Side-chain replacements in an antibody against a DUF7661 protein

The target was a DUF7661 domain-containing protein from Oxalobacteraceae.

Target sequence: MPAIKFNVFGRLVQVVHTAEGWRSYYPGADGKRRPASFIIPDFIEEDELVQYLGDLFHESASPGNPEVLRLD

Starting antibody Fv: VH: EVQLQQSGGELAKPGASVKMSCKSSGYDFTLLTIHWAKQAAGAGLEWIGYIFLPIDKIAYNAAFKGKATLAADKSSSTAYMAAAALTSEDSAVYYCARMITSPLDYWGQGTTLTVSS VL: DVLMTQAPLTLPVSLGDQASISCRSSQALLLSTGDTLLEWYLQKPGQSPALLIYKVSRRYSGVPDRFSGSGSGTDFTLKISRVEAEDLGVYYCFQVNPNSATFGGGTKLEIK

Folding the sequences together gives this model.
């Protein structure tokens, strides 16, 4: 399953839907991605991910990075 | 080990309020969704609502809006359900259950509420 | 508002029989992700409910393989291939979506 990519208030995040539900990752500079520890409930639909990540990480907003953007 | 420990049984008079607790251990409480359900004597399970701790989101069954209030205290890993304006129809066993992403894999032992008639 | 209807309400069986419990939803449970969040719980007498099946057909850890779940859309079934005394109790189906969740009305599995 292809990853869905986001810029979450300046931090890159990848999200993949799998048979086990949503899996989230932080991409590394070495080209390897690492599992993120945050949870996305299985009932969150793809078009709700921007809002969910915004709610989850709202304290990370800054003037230079004020929002969550889907990148692909 | 994962456990949900619920508060002890309650006796209440009509018109009163109660607040019951559900203490979580064995997993990071701040990542959980806590669901609540009601089971009157001889009846089935009825979903009350959930509190989703990562974003502090609360959802209610419409039938319980105004009756039940859900809350949590992250520092004590405890979820709460309060019920107001009690009547005999509120007499039931109340369960909490947890969800990470799905399903409800651990349940509390239940708290029995008896409202005198 | 998703309504969940179970049938039968009471299912008398002899030990060793096959049992089949139906759960119907008022609307399709398929999410845009391809998941169907349909679960089955057993409440044995005097106990809290316990998870049996999730995502329609996946057995929870420790659940015997005589339990199987199936279905799609609005129609779901729990089957027990050979009923044992420990299987007696009330079975509930359950759906969850972003805004709400619903239990079915329950099916009591009992000895005839």

All structures and binding outcomes described here were predicted by computer, not measured.

The first candidate carried H:Met99Phe in CDR-H3, where methionine had packed against Phe43 in a target loop. (H: and L: mark the antibody's heavy and light chains, each numbered sequentially; unprefixed residues are the target's.) The modelled interface deteriorated, and the starting design remained the running best. No reliable pose emerged, so the cause was uncertain, but a rigid ring may not have fitted where flexible methionine did.

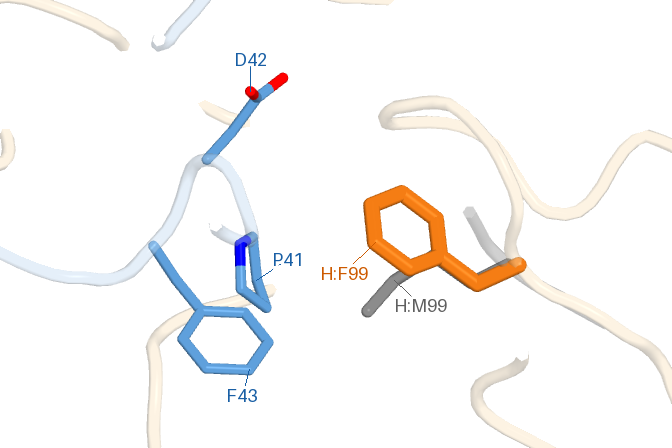
H:Met99Phe overlaid on the earlier pose near Pro41, Asp42 and Phe43, with the old side chain gray, the new one orange and target residues blue. Throughout, dashed lines are the polar contacts of just the one model drawn; a bond that most other predictions lack is treated as absent in the text.

The next candidate combined H:Ile100Val in CDR-H3 with L:Leu37Ile in CDR-L1. The heavy-chain isoleucine had rested on Ile39, and the leucine on Asp42 and Phe43. The modelled interaction got stronger, making this the running best. Both new residues only grazed the target, but L:Lys55 now packed on Asp42, and L:Asp35 no longer lay close to that like charge. Reduced repulsion may have contributed, though neither replacement could be credited alone.

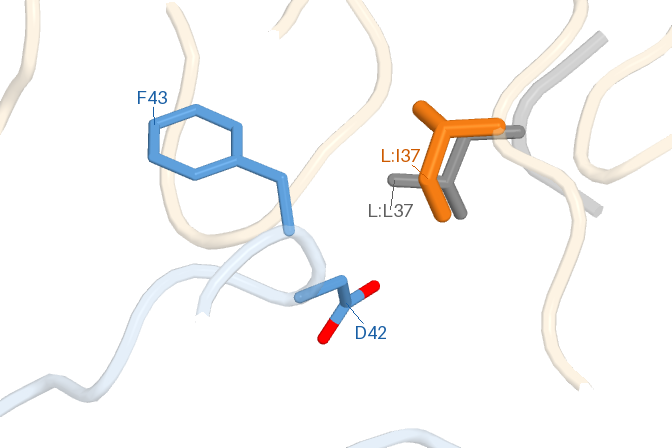
L:Leu37Ile beside Asp42 and Phe43.

H:Phe52Leu replaced a CDR-H2 ring that had lain against Pro41 and the helical Tyr52. The modelled interface improved, and the leucine was carried forward. It retained only the Pro41 contact, while H:Ile55 gained packing on Tyr52 and L:Ile37 on Asp42. H:Ser102 lost its hydrogen bond to Asp42. A smaller hydrophobic side chain perhaps let its neighbours settle more closely.

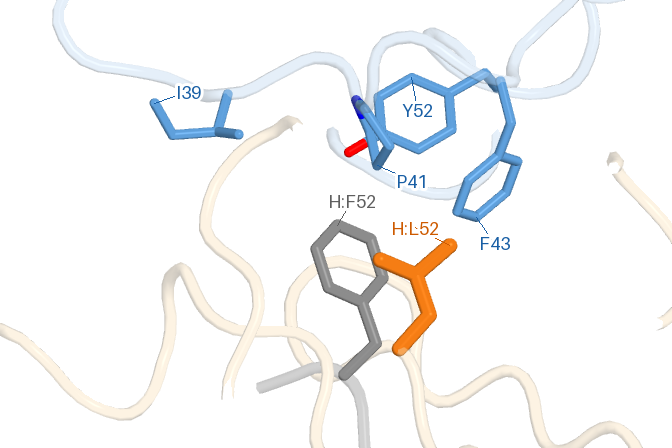
H:Phe52Leu among Ile39, Pro41, Phe43 and Tyr52.

H:Val100Ile was then paired with L:Lys55Thr. The valine had touched Ile39, while the CDR-L2 lysine had formed a salt bridge with Asp42 and a hydrogen bond to the Ala19 backbone. The modelled interaction became much weaker, and both were discarded. Isoleucine still met Ile39, but threonine made no lasting contact and the pose shifted. Losing a long, positive link between target loops was the likelier cause, although it was not tested alone.

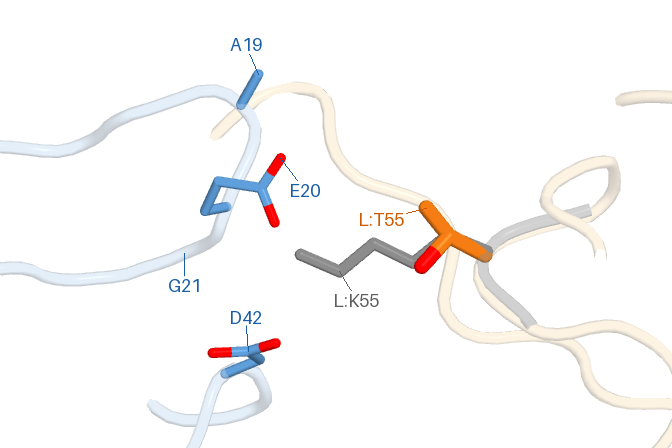
L:Lys55Thr near Ala19, Glu20, Gly21 and Asp42.

Another candidate joined H:Lys57Arg in CDR-H2 to the reversion L:Ile37Leu. The lysine had made no persistent contact, and the isoleucine had by now packed on Asp42 and Phe43. The pair was expected to help and entered the running best. Arginine formed a salt bridge with the helical Glu48, and leucine covered the same residues as isoleucine, while L:Leu31 lost touch with Phe43. Either the added charge pairing or leucine's shape could have been responsible.

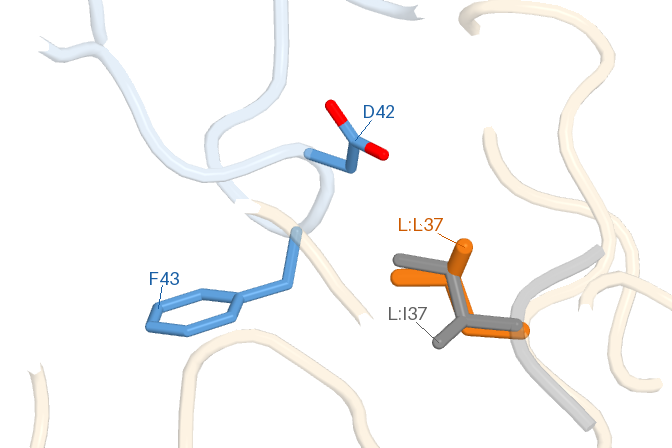
L:Ile37Leu against Asp42 and Phe43.

H:Arg57Lys next removed the arginine paired with Glu48, alongside L:Asn97Ser at a CDR-L3 position that had just brushed Phe43. The modelled interface was essentially unchanged, so the running best stood. Lysine again found no stable partner, and serine was as peripheral as asparagine. Unless serine compensated, the salt bridge was worth little, suggesting that the restored leucine had mattered in the preceding gain.

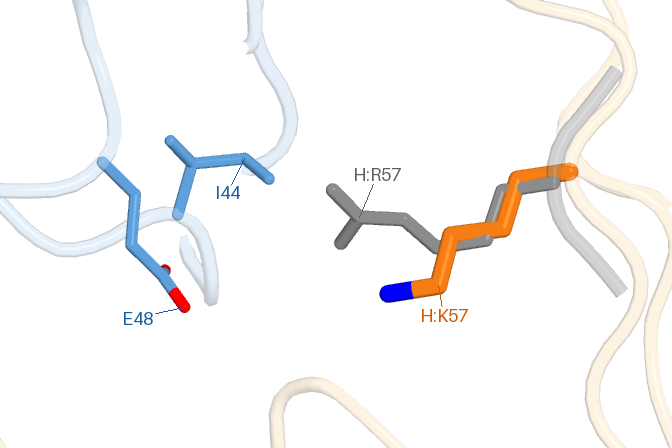
H:Arg57Lys near Ile44 and Glu48.

H:Ile55Thr altered the CDR-H2 residue lying against Tyr52, Asp55 and Leu56 on the target helix. The modelled interface deteriorated sharply, and isoleucine stayed. Threonine reached the same residues and L:Pro98 gained contact with Glu48, but H:Leu52 left Pro41 and L:Lys55 lost its bond to Ala19. A smaller, more polar side chain probably covered the tyrosine and leucine poorly, with effects spreading across the interface.

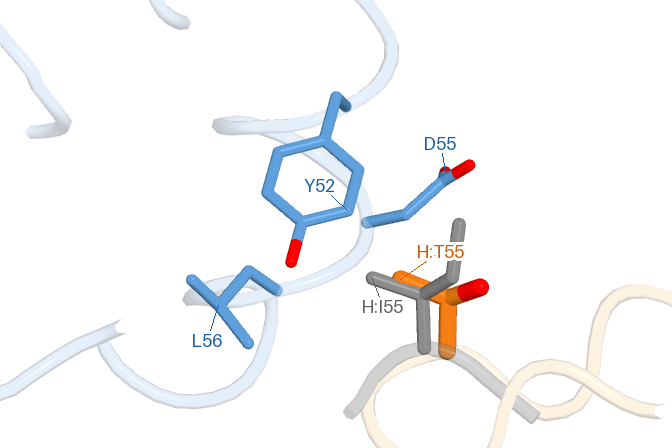
H:Ile55Thr against Tyr52, Asp55 and Leu56.

In CDR-L1, L:Leu31Ser was tried with L:Asp35Asn. The leucine had packed on Glu45, and the aspartate had hydrogen-bonded to His17 on a target strand while sitting near the negative Asp42. Together they were expected to hurt badly and were dropped. The complex could not be placed with confidence. Lost packing or an altered histidine bond may have outweighed any relief of repulsion.

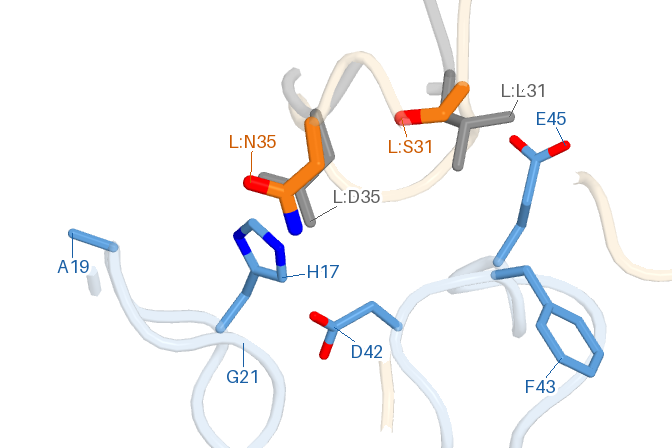
L:Asp35Asn and L:Leu31Ser overlaid on the earlier pose, with His17, Ala19, Gly21, Asp42, Phe43 and Glu45.

The following candidate carried L:Lys55Ile and L:Pro98Ile. The lysine had engaged Ala19 and Asp42, and the CDR-L3 proline had rested on Phe43. The modelled interaction got weaker, leaving the running best in place. L:Ile98 extended over Phe43, Ile44 and Glu48, but L:Ile55 merely skimmed Ala19. As with threonine at that position, the missing salt bridge and hydrogen bond were plausible culprits, though a second replacement again clouded the comparison.

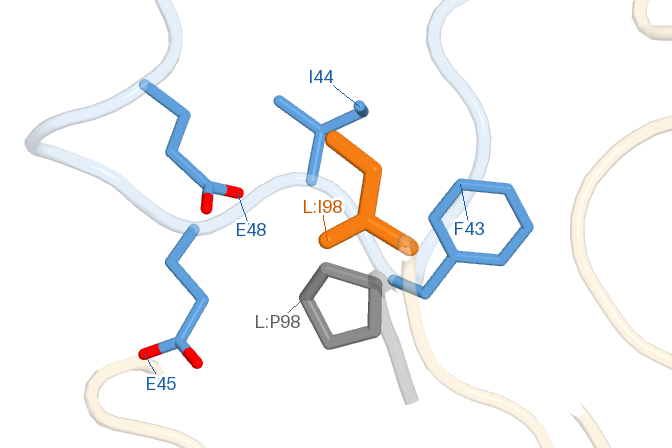
L:Pro98Ile near Phe43, Ile44, Glu45 and Glu48.

L:Pro98Asp changed only the proline on Phe43. This was expected to hurt, and it was not kept. Aspartate touched Phe43 and Glu48, putting its negative charge beside the glutamate's, and H:Val100 lost contact with Ile39. Repulsion from this acidic patch was the likely explanation.

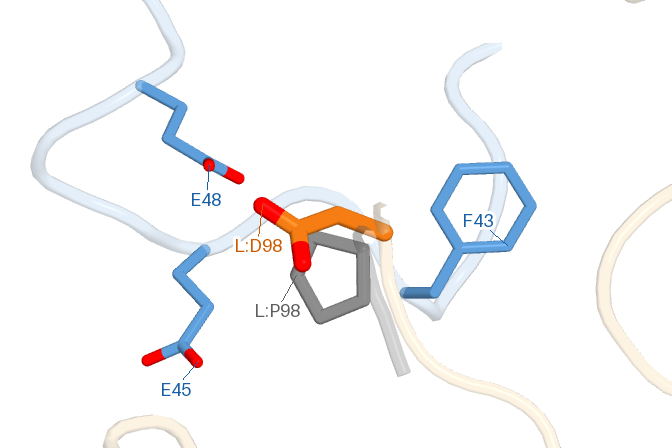
L:Pro98Asp near Phe43, Glu45 and Glu48.

L:Leu37Phe enlarged the side chain that had covered Asp42 and Phe43. The modelled interface deteriorated, so leucine remained. The ring kept both contacts, H:Thr101 gained packing on Pro41, L:Leu31 regained Phe43, and L:Asp35 was no longer close to Asp42. These seemingly favorable changes did not explain the result; the ring may simply have been too bulky.

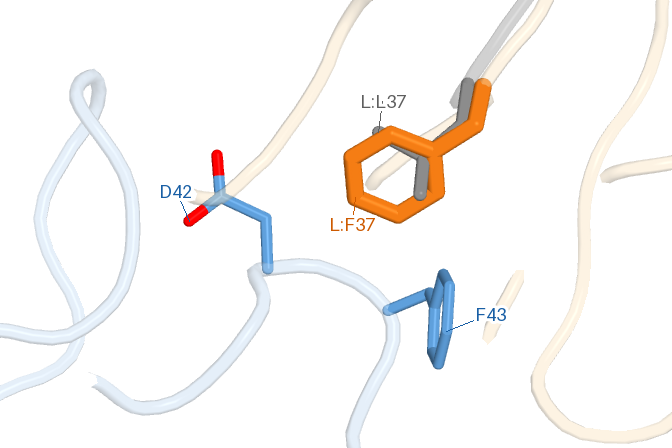
L:Leu37Phe against Asp42 and Phe43.

H:Leu31Gly removed a CDR-H1 side chain that had leaned on Ile39. The modelled interaction held roughly steady, and the running best was retained. Glycine scarcely reached Ile39, so the leucine's packing apparently contributed little.

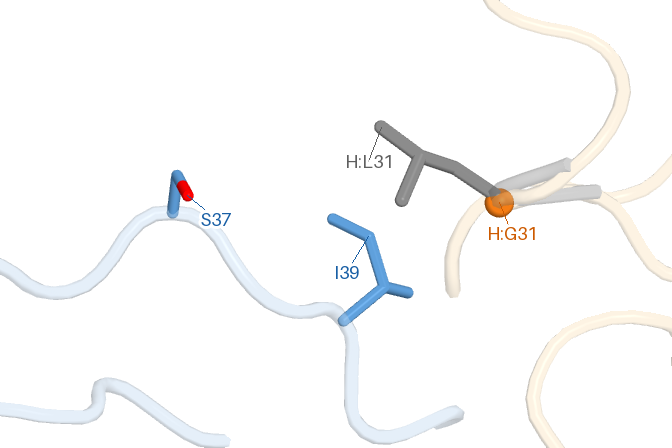
H:Leu31Gly near Ser37 and Ile39.

H:Arg57Lys then returned with H:Thr101Glu. The arginine had paired with Glu48, and the CDR-H3 threonine had made a backbone-to-backbone hydrogen bond with Asp42. The modelled interaction was far weaker, and neither was adopted. Lysine lost the salt bridge, while L:Pro98 picked up Glu48. Glutamate preserved the backbone bond, packed on Ile39 and paired with Arg23, but brought negative charge close to Asp42. Since the lysine had been tolerated in another pairing, suspicion fell mainly on glutamate.

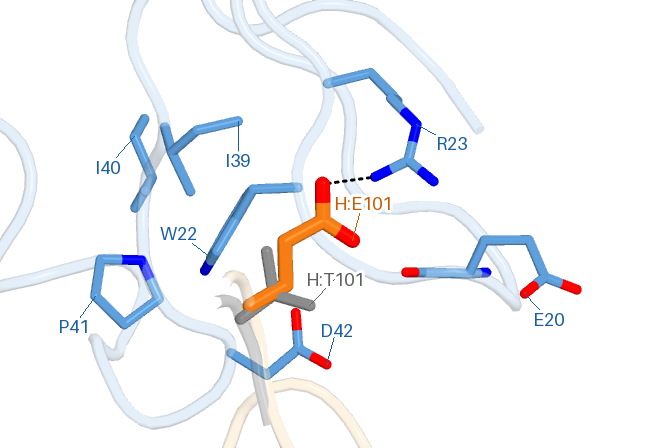
H:Thr101Glu among Glu20, Trp22, Arg23, Ile39, Ile40, Pro41 and Asp42.

H:Ile55Glu and L:Leu37Ala changed the residues packed, respectively, on the helix at Tyr52, Asp55 and Leu56 and on the loop at Asp42 and Phe43. The modelled interface deteriorated severely, and the candidate was set aside. No dependable pose was obtained. Glutamate would have put charge on a largely hydrophobic patch beside Asp55, and alanine would have left a gap; either could have done the damage.

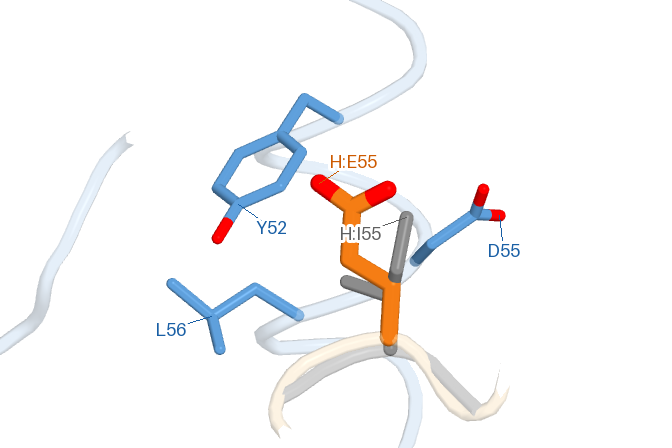
H:Ile55Glu overlaid on the earlier pose beside Tyr52, Asp55 and Leu56.

L:Pro98Arg revisited the proline resting on Phe43. The modelled interaction got stronger, and this candidate became the running best. Arginine gave up Phe43, packed along Glu45 and formed salt bridges with Glu45, Asp47 and Glu48. A long, positive side chain probably complemented the same acidic patch that had disfavored aspartate.

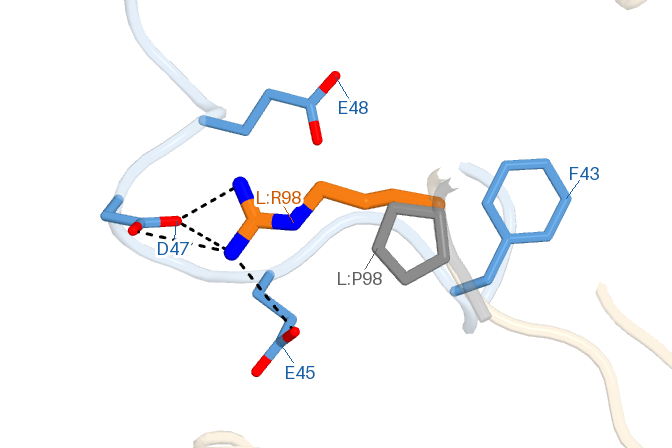
L:Pro98Arg near Phe43, Glu45, Asp47 and Glu48.

That candidate was the best overall. It differed from the start by H:Phe52Leu, H:Lys57Arg, H:Ile100Val and L:Pro98Arg, and its confidently modelled interface was greatly improved.

Final sequence: VH: EVQLQQSGGELAKPGASVKMSCKSSGYDFTLLTIHWAKQAAGAGLEWIGYILLPIDRIAYNAAFKGKATLAADKSSSTAYMAAAALTSEDSAVYYCARMVTSPLDYWGQGTTLTVSS VL: DVLMTQAPLTLPVSLGDQASISCRSSQALLLSTGDTLLEWYLQKPGQSPALLIYKVSRRYSGVPDRFSGSGSGTDFTLKISRVEAEDLGVYYCFQVNRNSATFGGGTKLEIK

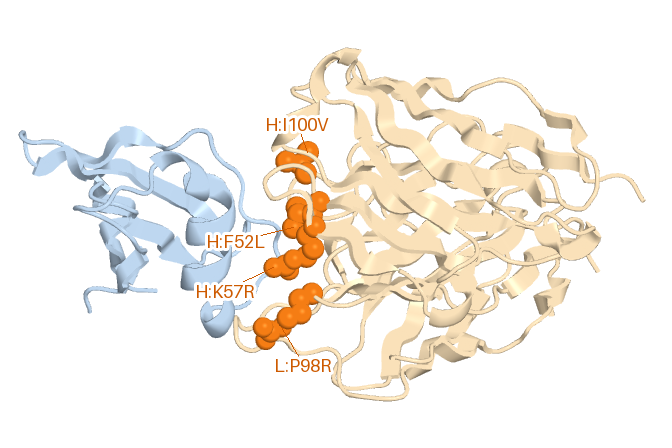
The final complex, with the target pale blue, the antibody pale orange and the changed side chains as orange spheres.

For this target, the predictions favored aliphatic packing surrounded by well-placed positive charge. H:Met99, L:Leu37 and H:Leu52 suited the loop from Pro41 to Phe43, where phenylalanine fared worse at each position, and hydrophobic H:Ile55 suited the helix at Tyr52 and Leu56. Among charges, the clearest preference was for L:Arg98 facing Glu45, Asp47 and Glu48, with paired replacements also supporting L:Lys55 at Asp42 and Ala19. L:Leu31 and L:Asp35 appeared worth keeping together, whereas H:Leu31 and H:Arg57 seemed less critical. The predictions argued against extra bulk over Phe43, polar residues at H:55, and new acidic side chains near Asp42 or Glu48.